Sequence edits in a nanobody aimed at a clostridial NUDIX domain protein

The target is a NUDIX domain-containing protein from Clostridium, and the sequence studied may be one domain of it. NUDIX proteins are typically hydrolases that cleave nucleoside diphosphates linked to another group. The binder is a nanobody of 125 residues. Both chains are numbered sequentially, so binder positions may differ from standard antibody numbering.

Target sequence: MAKRRSKEVRVLSKLRARAIIPYEECILLIHRIREEQGAKLDYYVFPGGGVEDGENEEQCVIREVYEELGIDIKVCREIYRLRNNGEVEIFFLAEYIGGEIGTGNGAEFLCKDNGVYIPTIVPINKLKDIPLIDVVRDTLVSDLYRYKRFDCIKKREL
Starting binder sequence: QVQLQESGGGLVQPGGSLRLSCAASGFTFSNVFFGWFRQAPGKEREFVAASFSNGRGKNYADSVKGRFTISTDNAKNTVYLQMNSLNSGDTAVYYCAAVSLDDVGKGSRSLFAYWGQGTQVTVSS

The predicted pose of the binder on its target:
Amino acid sequence: MAKRRSKEVRVLSKLRARAIIPYEECILLIHRIREEQGAKLDYYVFPGGGVEDGENEEQCVIREVYEELGIDIKVCREIYRLRNNGEVEIFFLAEYIGGEIGTGNGAEFLCKDNGVYIPTIVPINKLKDIPLIDVVRDTLVSDLYRYKRFDCIKKREL
Amino acid sequence: QVQLQESGGGLVQPGGSLRLSCAASGFTFSNVFFGWFRQAPGKEREFVAASFSNGRGKNYADSVKGRFTISTDNAKNTVYLQMNSLNSGDTAVYYCAAVSLDDVGKGSRSLFAYWGQGTQVTVSS
């Protein structure tokens, strides 16, 4: 179901949920290109968003991934938890189980004024070359080097 | 708490140079997008320059391209604006602004969540 989000001043969410979704030797990300007050941003995010009323963190990330990427996921487990400026952000390891990548229909995908959301498949060895939240990216790359497999990564507080 | 503090403003002759600094505290500097903005009396605030904290994604307003340079020093949690070849049209209060990559999340239209108090730049002979 597509839903337009209301115009609002950016407000820090208390709780966000994100997915780390392996796909072959890559991960699934969202490439954002937007402009605000003349400033142009070109960056990447892990799929996800703010937890809404009436859902928990796993439900949030399943909903957000469907909206943004058009796919179904199985949430495997939390692997990272980030606390920053009063906000908690949870990163779930998740498995792609169905749907066609790139068929998302969330409000941001449908809203021209919000910039673009581009579903993107990024090779793990290229993650350092893109603007993506550094602490999570660098930890993930290090953990994959150390543990060799996503399912072997130990949970971390970041 | 997130805080931004500008410094380096002042009075300068046309053709002169100034370097503005913005000291940032209260968030992880490595994932921040910084912007410089300015506001002249009676005008709306306008964009000047922006960059990620790692130096990527630099962009400038057309009116300052080739004269102004944004840079960052993550070890000092500081972003800079080098302003060369100043003219009277550059007279304004200059503001530093910032947002974490996490804060730019899905659906938000407001980009810069944190702003400094501003520093005055006056270009006059």

Structures and effects alike come from a prediction model, and none has been confirmed by experiment.

The site on the target combines strand residues, including Arg34, Glu36, Ala39, Lys40, Leu41 and Tyr43, with a loop at Pro131 to Ile133 and the helix residues Asp129 and Asp134. It offers greasy surface at Leu41, Tyr43 and Ile133, surrounded by many charged groups. In the starting model, binder Phe33 (CDR1) and Leu111 (CDR3) rest against target Leu41, while Phe52 (CDR2) and Leu101 (CDR3) reach Tyr43 and the loop. Framework residues Phe37 and Phe47 cover the turn at Gln37 to Ala39. The side chains of Arg56 and Asn59, both in CDR2, hydrogen-bond to the target backbone at Asp129 and Lys40. Each design below changes one or two binder residues in the running best, which at the outset is the starting binder.

The first design carries K106R, in the middle of CDR3. Predicted affinity increases, and the edit is carried forward. In the starting model Lys106 forms salt bridges with target Glu64, Glu67 and Glu68. Arg106 instead lies near Arg16 and Arg18, touching them only lightly. Elsewhere, Ser30 gains a hydrogen bond to Asp134 and Leu101 reaches Pro131. Positive charge is kept at position 106, but the listed contacts do not account for the gain, since the salt bridges of the lysine are gone.

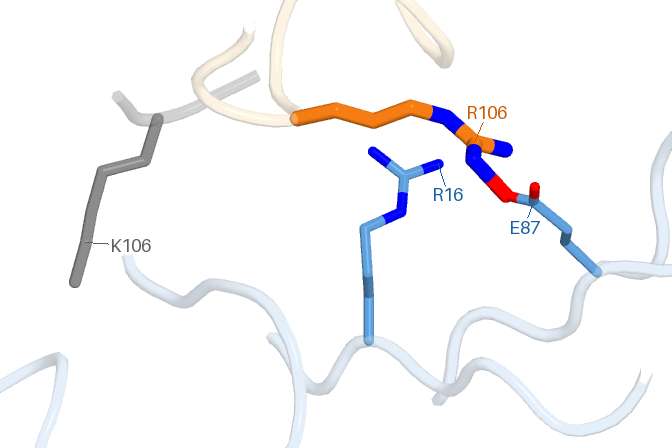
K106R, with the old side chain in gray, the new one in orange and target residues Arg16 and Glu87 in blue; the old binder is laid onto the new pose. In every panel, a dashed line is a polar contact in that particular model; only those that persist from model to model count as bonds in the text.

The next design tests T28S, at the start of CDR1. This edit is predicted to diminish binding, so Thr28 stays. Thr28 makes only slight contact with target Asn84, and Ser28 makes no steady contact at all. Leu101 also loses its contact with Leu132. Serine lacks the methyl group of threonine, and that small loss of bulk may be enough to give up the contact at Asn84.

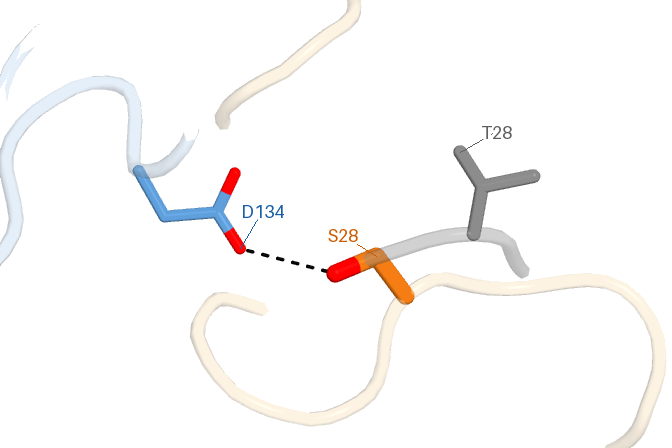
T28S, with the old binder laid onto the new pose and target residue Asp134 shown.

D102E follows, in CDR3. The calculation favors it, and Glu102 joins the running best. Asp102 hydrogen-bonds to Asn84 through its side chain and to Arg16 through its backbone, and it lies against Ile133. In the new model Glu102 keeps only the contact with Ile133 and sits near Asp134, which carries the same negative charge. On these contacts alone a loss might be expected, so the improvement remains unexplained.

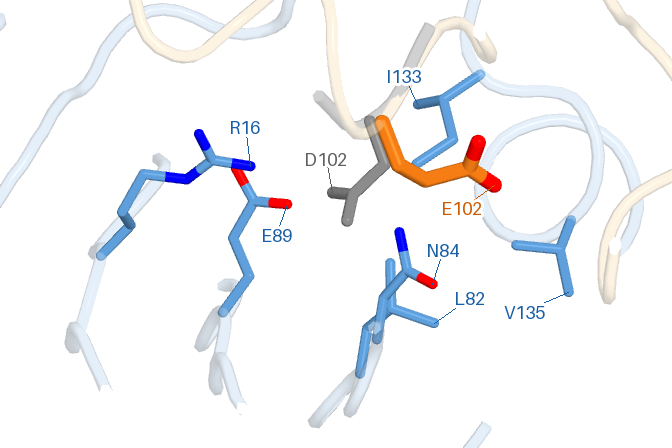
D102E, with target residues Arg16, Leu82, Asn84, Glu89, Ile133 and Val135 shown.

In the design with F112M, the edit falls late in CDR3, over the target's Ala39. Predicted affinity decreases, and Phe112 is retained. The phenylalanine lies snugly on Ala39, whereas Met112 only grazes Glu36, Gln37 and Ala39. The pose also shifts: Phe33 gains contact with Tyr43, and Phe52 loses Leu41. A likely reason is that the flexible methionine replaces the flat aromatic ring less well on this small surface.

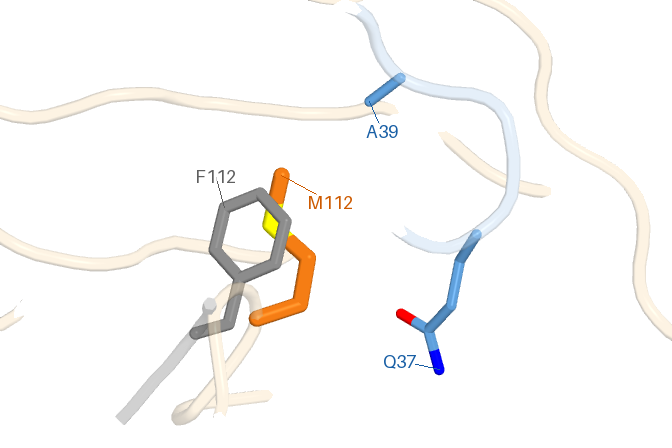
F112M, with target residues Gln37 and Ala39 shown.

Two CDR3 edits, V104F and R106Q, are made together in the next design. The pair is disfavored by the calculation, and neither edit is kept. Phe104 preserves the contacts of Val104 with target Leu41 and Tyr43. Arg106 in the running best forms a salt bridge with Glu87, while the uncharged Gln106 touches Glu87 and Arg16 only lightly. Loss of that charge pairing may contribute, but the design cannot separate the effect of one edit from the other.

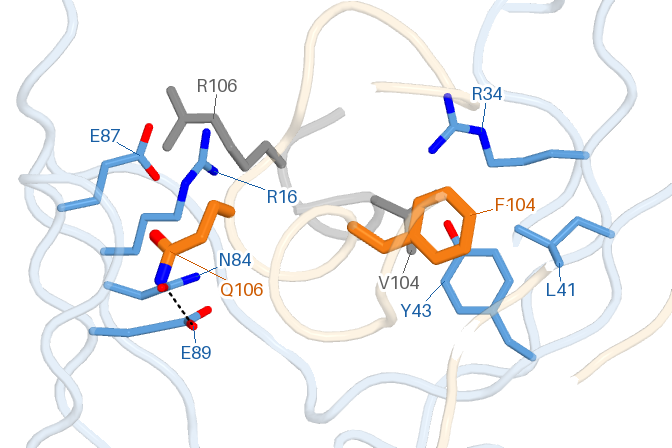
V104F and R106Q, with target residues Arg16, Arg34, Leu41, Tyr43, Asn84, Glu87 and Glu89 shown.

Another pair combines N31S in CDR1 with G105S in CDR3. Together they are predicted to boost binding by a large margin, and both enter the running best. Asn31 meets Asp134 through a backbone hydrogen bond; Ser31 keeps that bond and adds one from its side chain. Position 105 holds its backbone hydrogen bond to Arg18 in both versions. The added bond to Asp134 may help, but the two edits arrive together and the share of each is unknown.

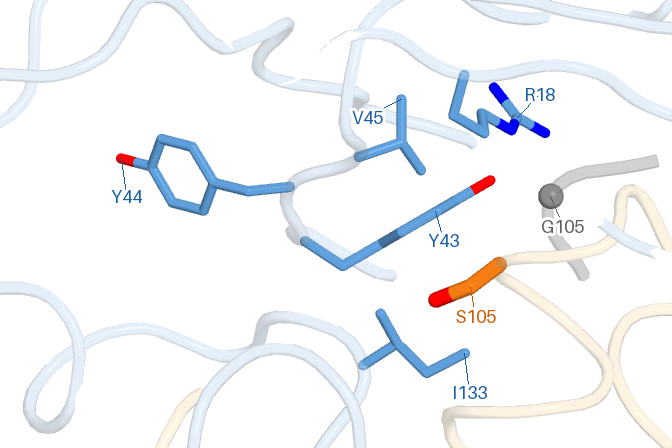
G105S, from the design that also carries N31S, with target residues Arg18, Tyr43, Tyr44, Val45 and Ile133 shown.

The neighboring CDR3 edits E102Q and D103H form the next design. Predicted affinity decreases greatly, and the running best is unchanged. Gln102 retains the hydrogen bond to Asn84 and the contact with Ile133 made by Glu102, and even adds Leu82. His103 lightly touches Arg16, Asn84, Asn85 and Glu87, where Asp103 grazes only Asn84. Yet the pose shifts, and Ser105 loses its backbone bond to Arg18. The drop may reflect this rearrangement; the direct contacts of the edited residues do not explain it.

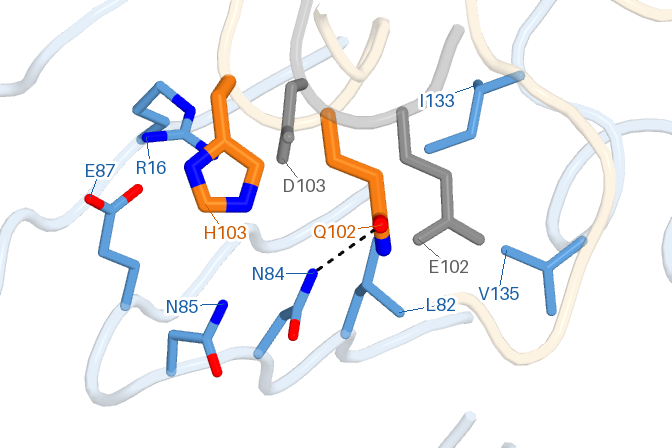
E102Q and D103H, with target residues Arg16, Leu82, Asn84, Asn85, Glu87, Ile133 and Val135 shown.

V32I then adds one methylene group to a CDR1 side chain. The calculation shows essentially no change, and Val32 stays. Neither Val32 nor Ile32 has steady contact with the target. The only listed difference is a hydrogen bond between Ser30 and Asp134. A small change between two greasy side chains away from the interface would be expected to matter little.

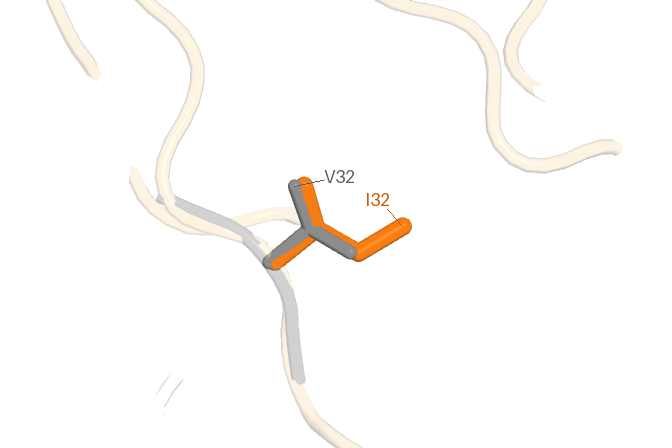
V32I, with no target residue close enough to be drawn.

E102D and S105Y are tested together, both in CDR3. The combination is strongly disfavored by the calculation and is not carried forward. Asp102 only lightly touches Ile133, without the hydrogen bond to Asn84 that Glu102 makes. Tyr105 gains contact with Arg18, Val45, Glu89 and Ile133, but Leu101 loses Ile133 and Arg106 loses Asn84. The bulk of tyrosine may disturb these neighbors, although the shorter acid at 102 could equally be involved.

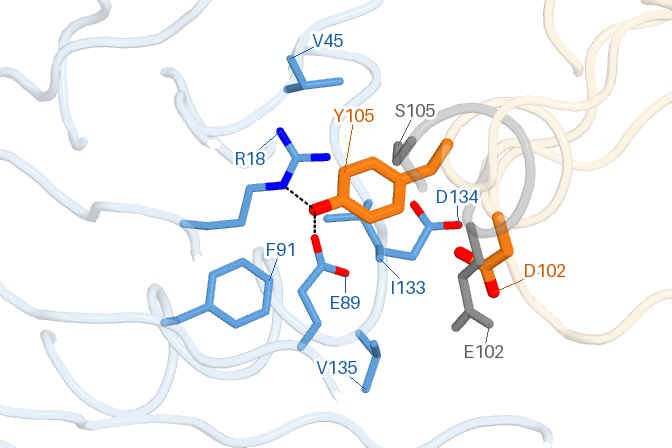
E102D and S105Y, with target residues Arg18, Val45, Glu89, Phe91, Ile133, Asp134 and Val135 shown.

The next design returns to CDR1 with S31M. It is predicted to diminish binding, and Ser31 remains. The backbone hydrogen bond to Asp134 survives in Met31, but the side-chain bond made by Ser31 disappears. Methionine has no polar hydrogen to offer the acidic Asp134, which plausibly explains the loss.

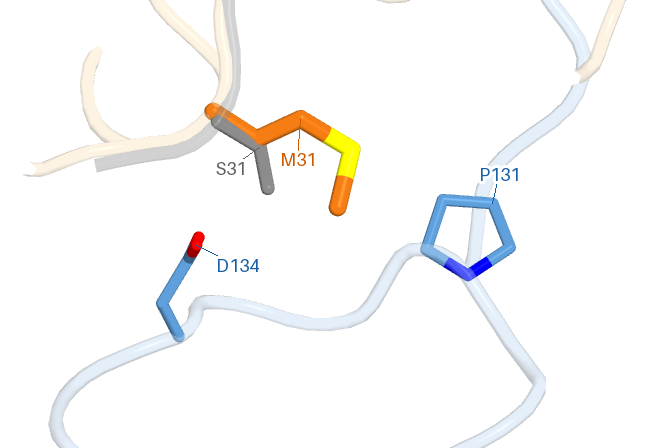
S31M, with target residues Pro131 and Asp134 shown.

S30D in CDR1 is paired with L111N in CDR3. Predicted affinity stays about level, so the running best is left as it is. Asp30 touches Asp134 as lightly as Ser30 does. Asn111 gives up the contacts of Leu111 with Glu36 and Leu41, along with its backbone bond to Glu36. Phe112 meanwhile gains contact with Glu36 and a backbone bond to Gln37. These gains may offset the losses, but the pair does not show what either edit does alone.

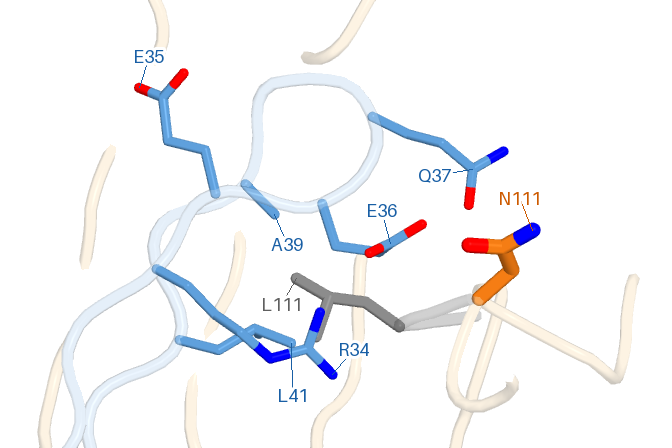
L111N, from the design that also carries S30D, with target residues Arg34, Glu35, Glu36, Gln37, Ala39 and Leu41 shown.

Two tyrosines enter CDR3 in the design with R106Y and F112Y. Predicted binding falls sharply, and both edits are dropped. Tyr106 loses the salt bridge of Arg106 with Glu87, though it gains a hydrogen bond to Glu89 and contacts with Arg16, Arg18 and Ile133. Tyr112 still rests on Ala39. The lost charge pairing is a reasonable suspect, but F112Y cannot be cleared.

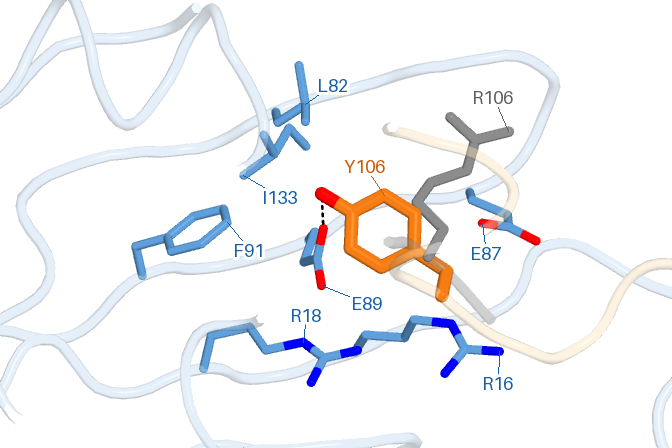
R106Y, from the design that also carries F112Y, with target residues Arg16, Arg18, Leu82, Glu87, Glu89, Phe91 and Ile133 shown.

S30D now appears alone. Predicted affinity decreases, and Ser30 is kept. Both side chains make only slight contact with Asp134, so the contact list shows little difference. Placing one negative charge near another may be the cost. The earlier pairing with L111N came out level, which suggests that Asn111 is not harmful in that setting.

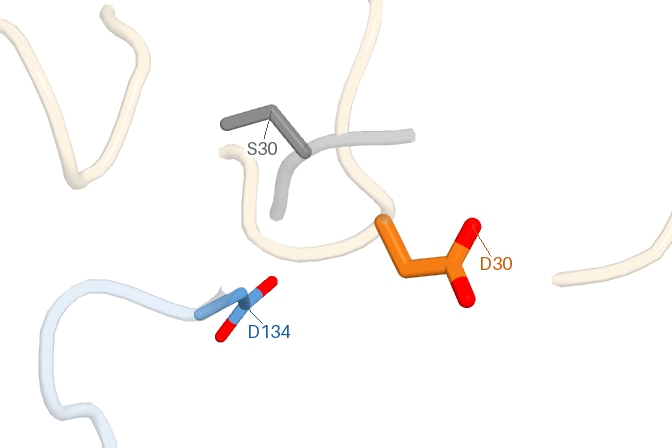
S30D, with target residue Asp134 shown.

D103E and A113L, both in CDR3, come next as a pair. The calculation favors the combination, and the running best takes up both. Neither Glu103 nor Leu113 makes steady contact with the target, and Asp103 had only grazed Asn84. The one listed gain is contact between Leu111 and target Glu35. The contacts do not explain the improvement or show which edit matters.

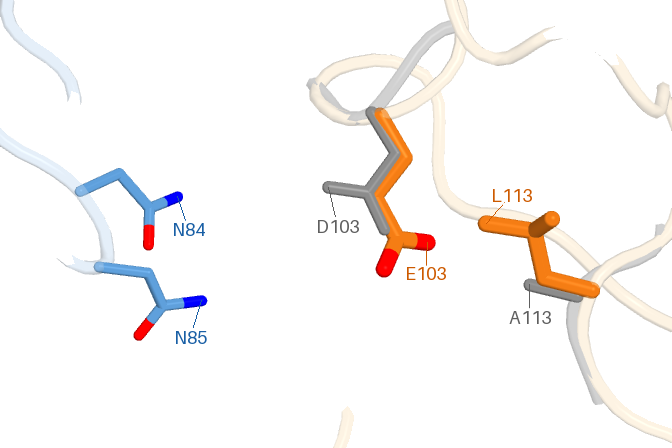
D103E and A113L, with target residues Asn84 and Asn85 shown.

S30Y in CDR1 and L101I in CDR3 are then combined. They are predicted to diminish binding, and neither is adopted. Ser30 hydrogen-bonds to Asp134 in the running best; Tyr30 instead lies against Ile133 and Val135. Ile101 keeps Tyr43, Pro131 and Ile133 but loses Leu132. The lost polar contact at Asp134 may weigh against the pair, though the effects remain unseparated.

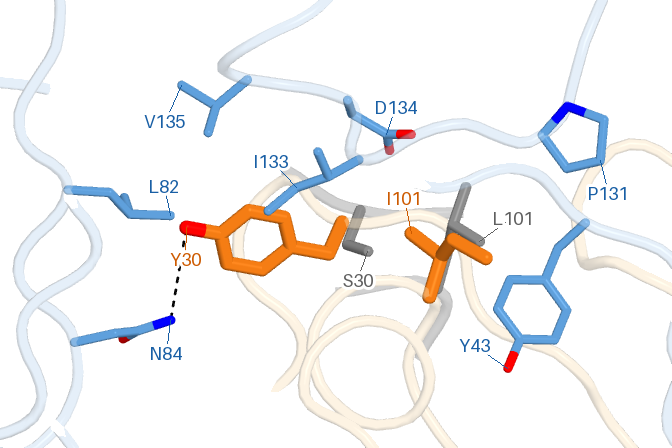
S30Y and L101I, with target residues Tyr43, Leu82, Asn84, Pro131, Ile133, Asp134 and Val135 shown.

The best design overall is therefore the one that carries K106R, D102E, N31S, G105S, D103E and A113L. Its predicted affinity is far above that of the starting binder, and its interface is modelled with confidence.

Final binder sequence: QVQLQESGGGLVQPGGSLRLSCAASGFTFSSVFFGWFRQAPGKEREFVAASFSNGRGKNYADSVKGRFTISTDNAKNTVYLQMNSLNSGDTAVYYCAAVSLEEVSRGSRSLFLYWGQGTQVTVSS

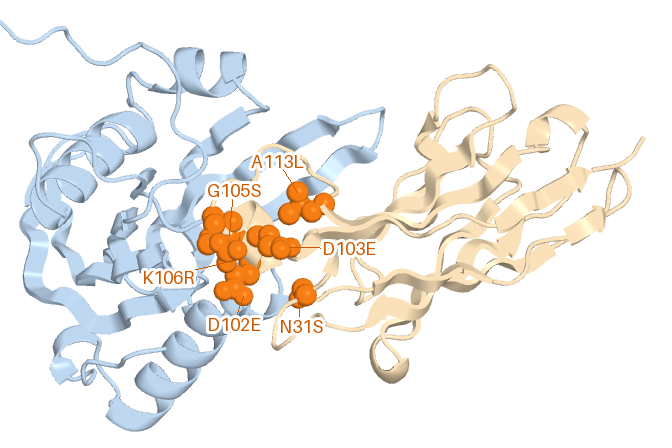
The whole final complex, with the target in pale blue, the binder in pale orange and the side chains that differ from the start as orange spheres.

The predictions favor a binder that covers the greasy strand and loop surface while matching the polar groups around it. Phe33, Phe52, Leu101, Val104 and Leu111 supply greasy contacts around Leu41, Tyr43 and the loop. Phe37, Phe47 and Phe112 cover the turn at Gln37 to Ala39, while Arg56 and Asn59 hold the target backbone. Of these, only positions 101, 104, 111 and 112 are tested. Phenylalanine is preferred to methionine at 112. Leucine at 111 makes broad contact, but asparagine is tolerated alongside S30D.

Near Asp134, small polar side chains suit CDR1: serine is preferred to aspartate at 30 and to methionine at 31. At 106, arginine is favored over lysine and pairs with Glu87; glutamine and tyrosine appear only in weaker pairs. At 102, glutamate is favored over aspartate when tested alone, for reasons the contacts leave open. The calculation also favors threonine over serine at 28, despite its slight contact.

Things to avoid, on these predictions, are added negative charge at 30 and a greasy side chain at 31. Tyrosine at 105 and histidine at 103 are also doubtful, though each was tested only with a change at 102. Serine at 105, glutamate at 103 and leucine at 113 belong to favorable pairs, so their separate value is unknown.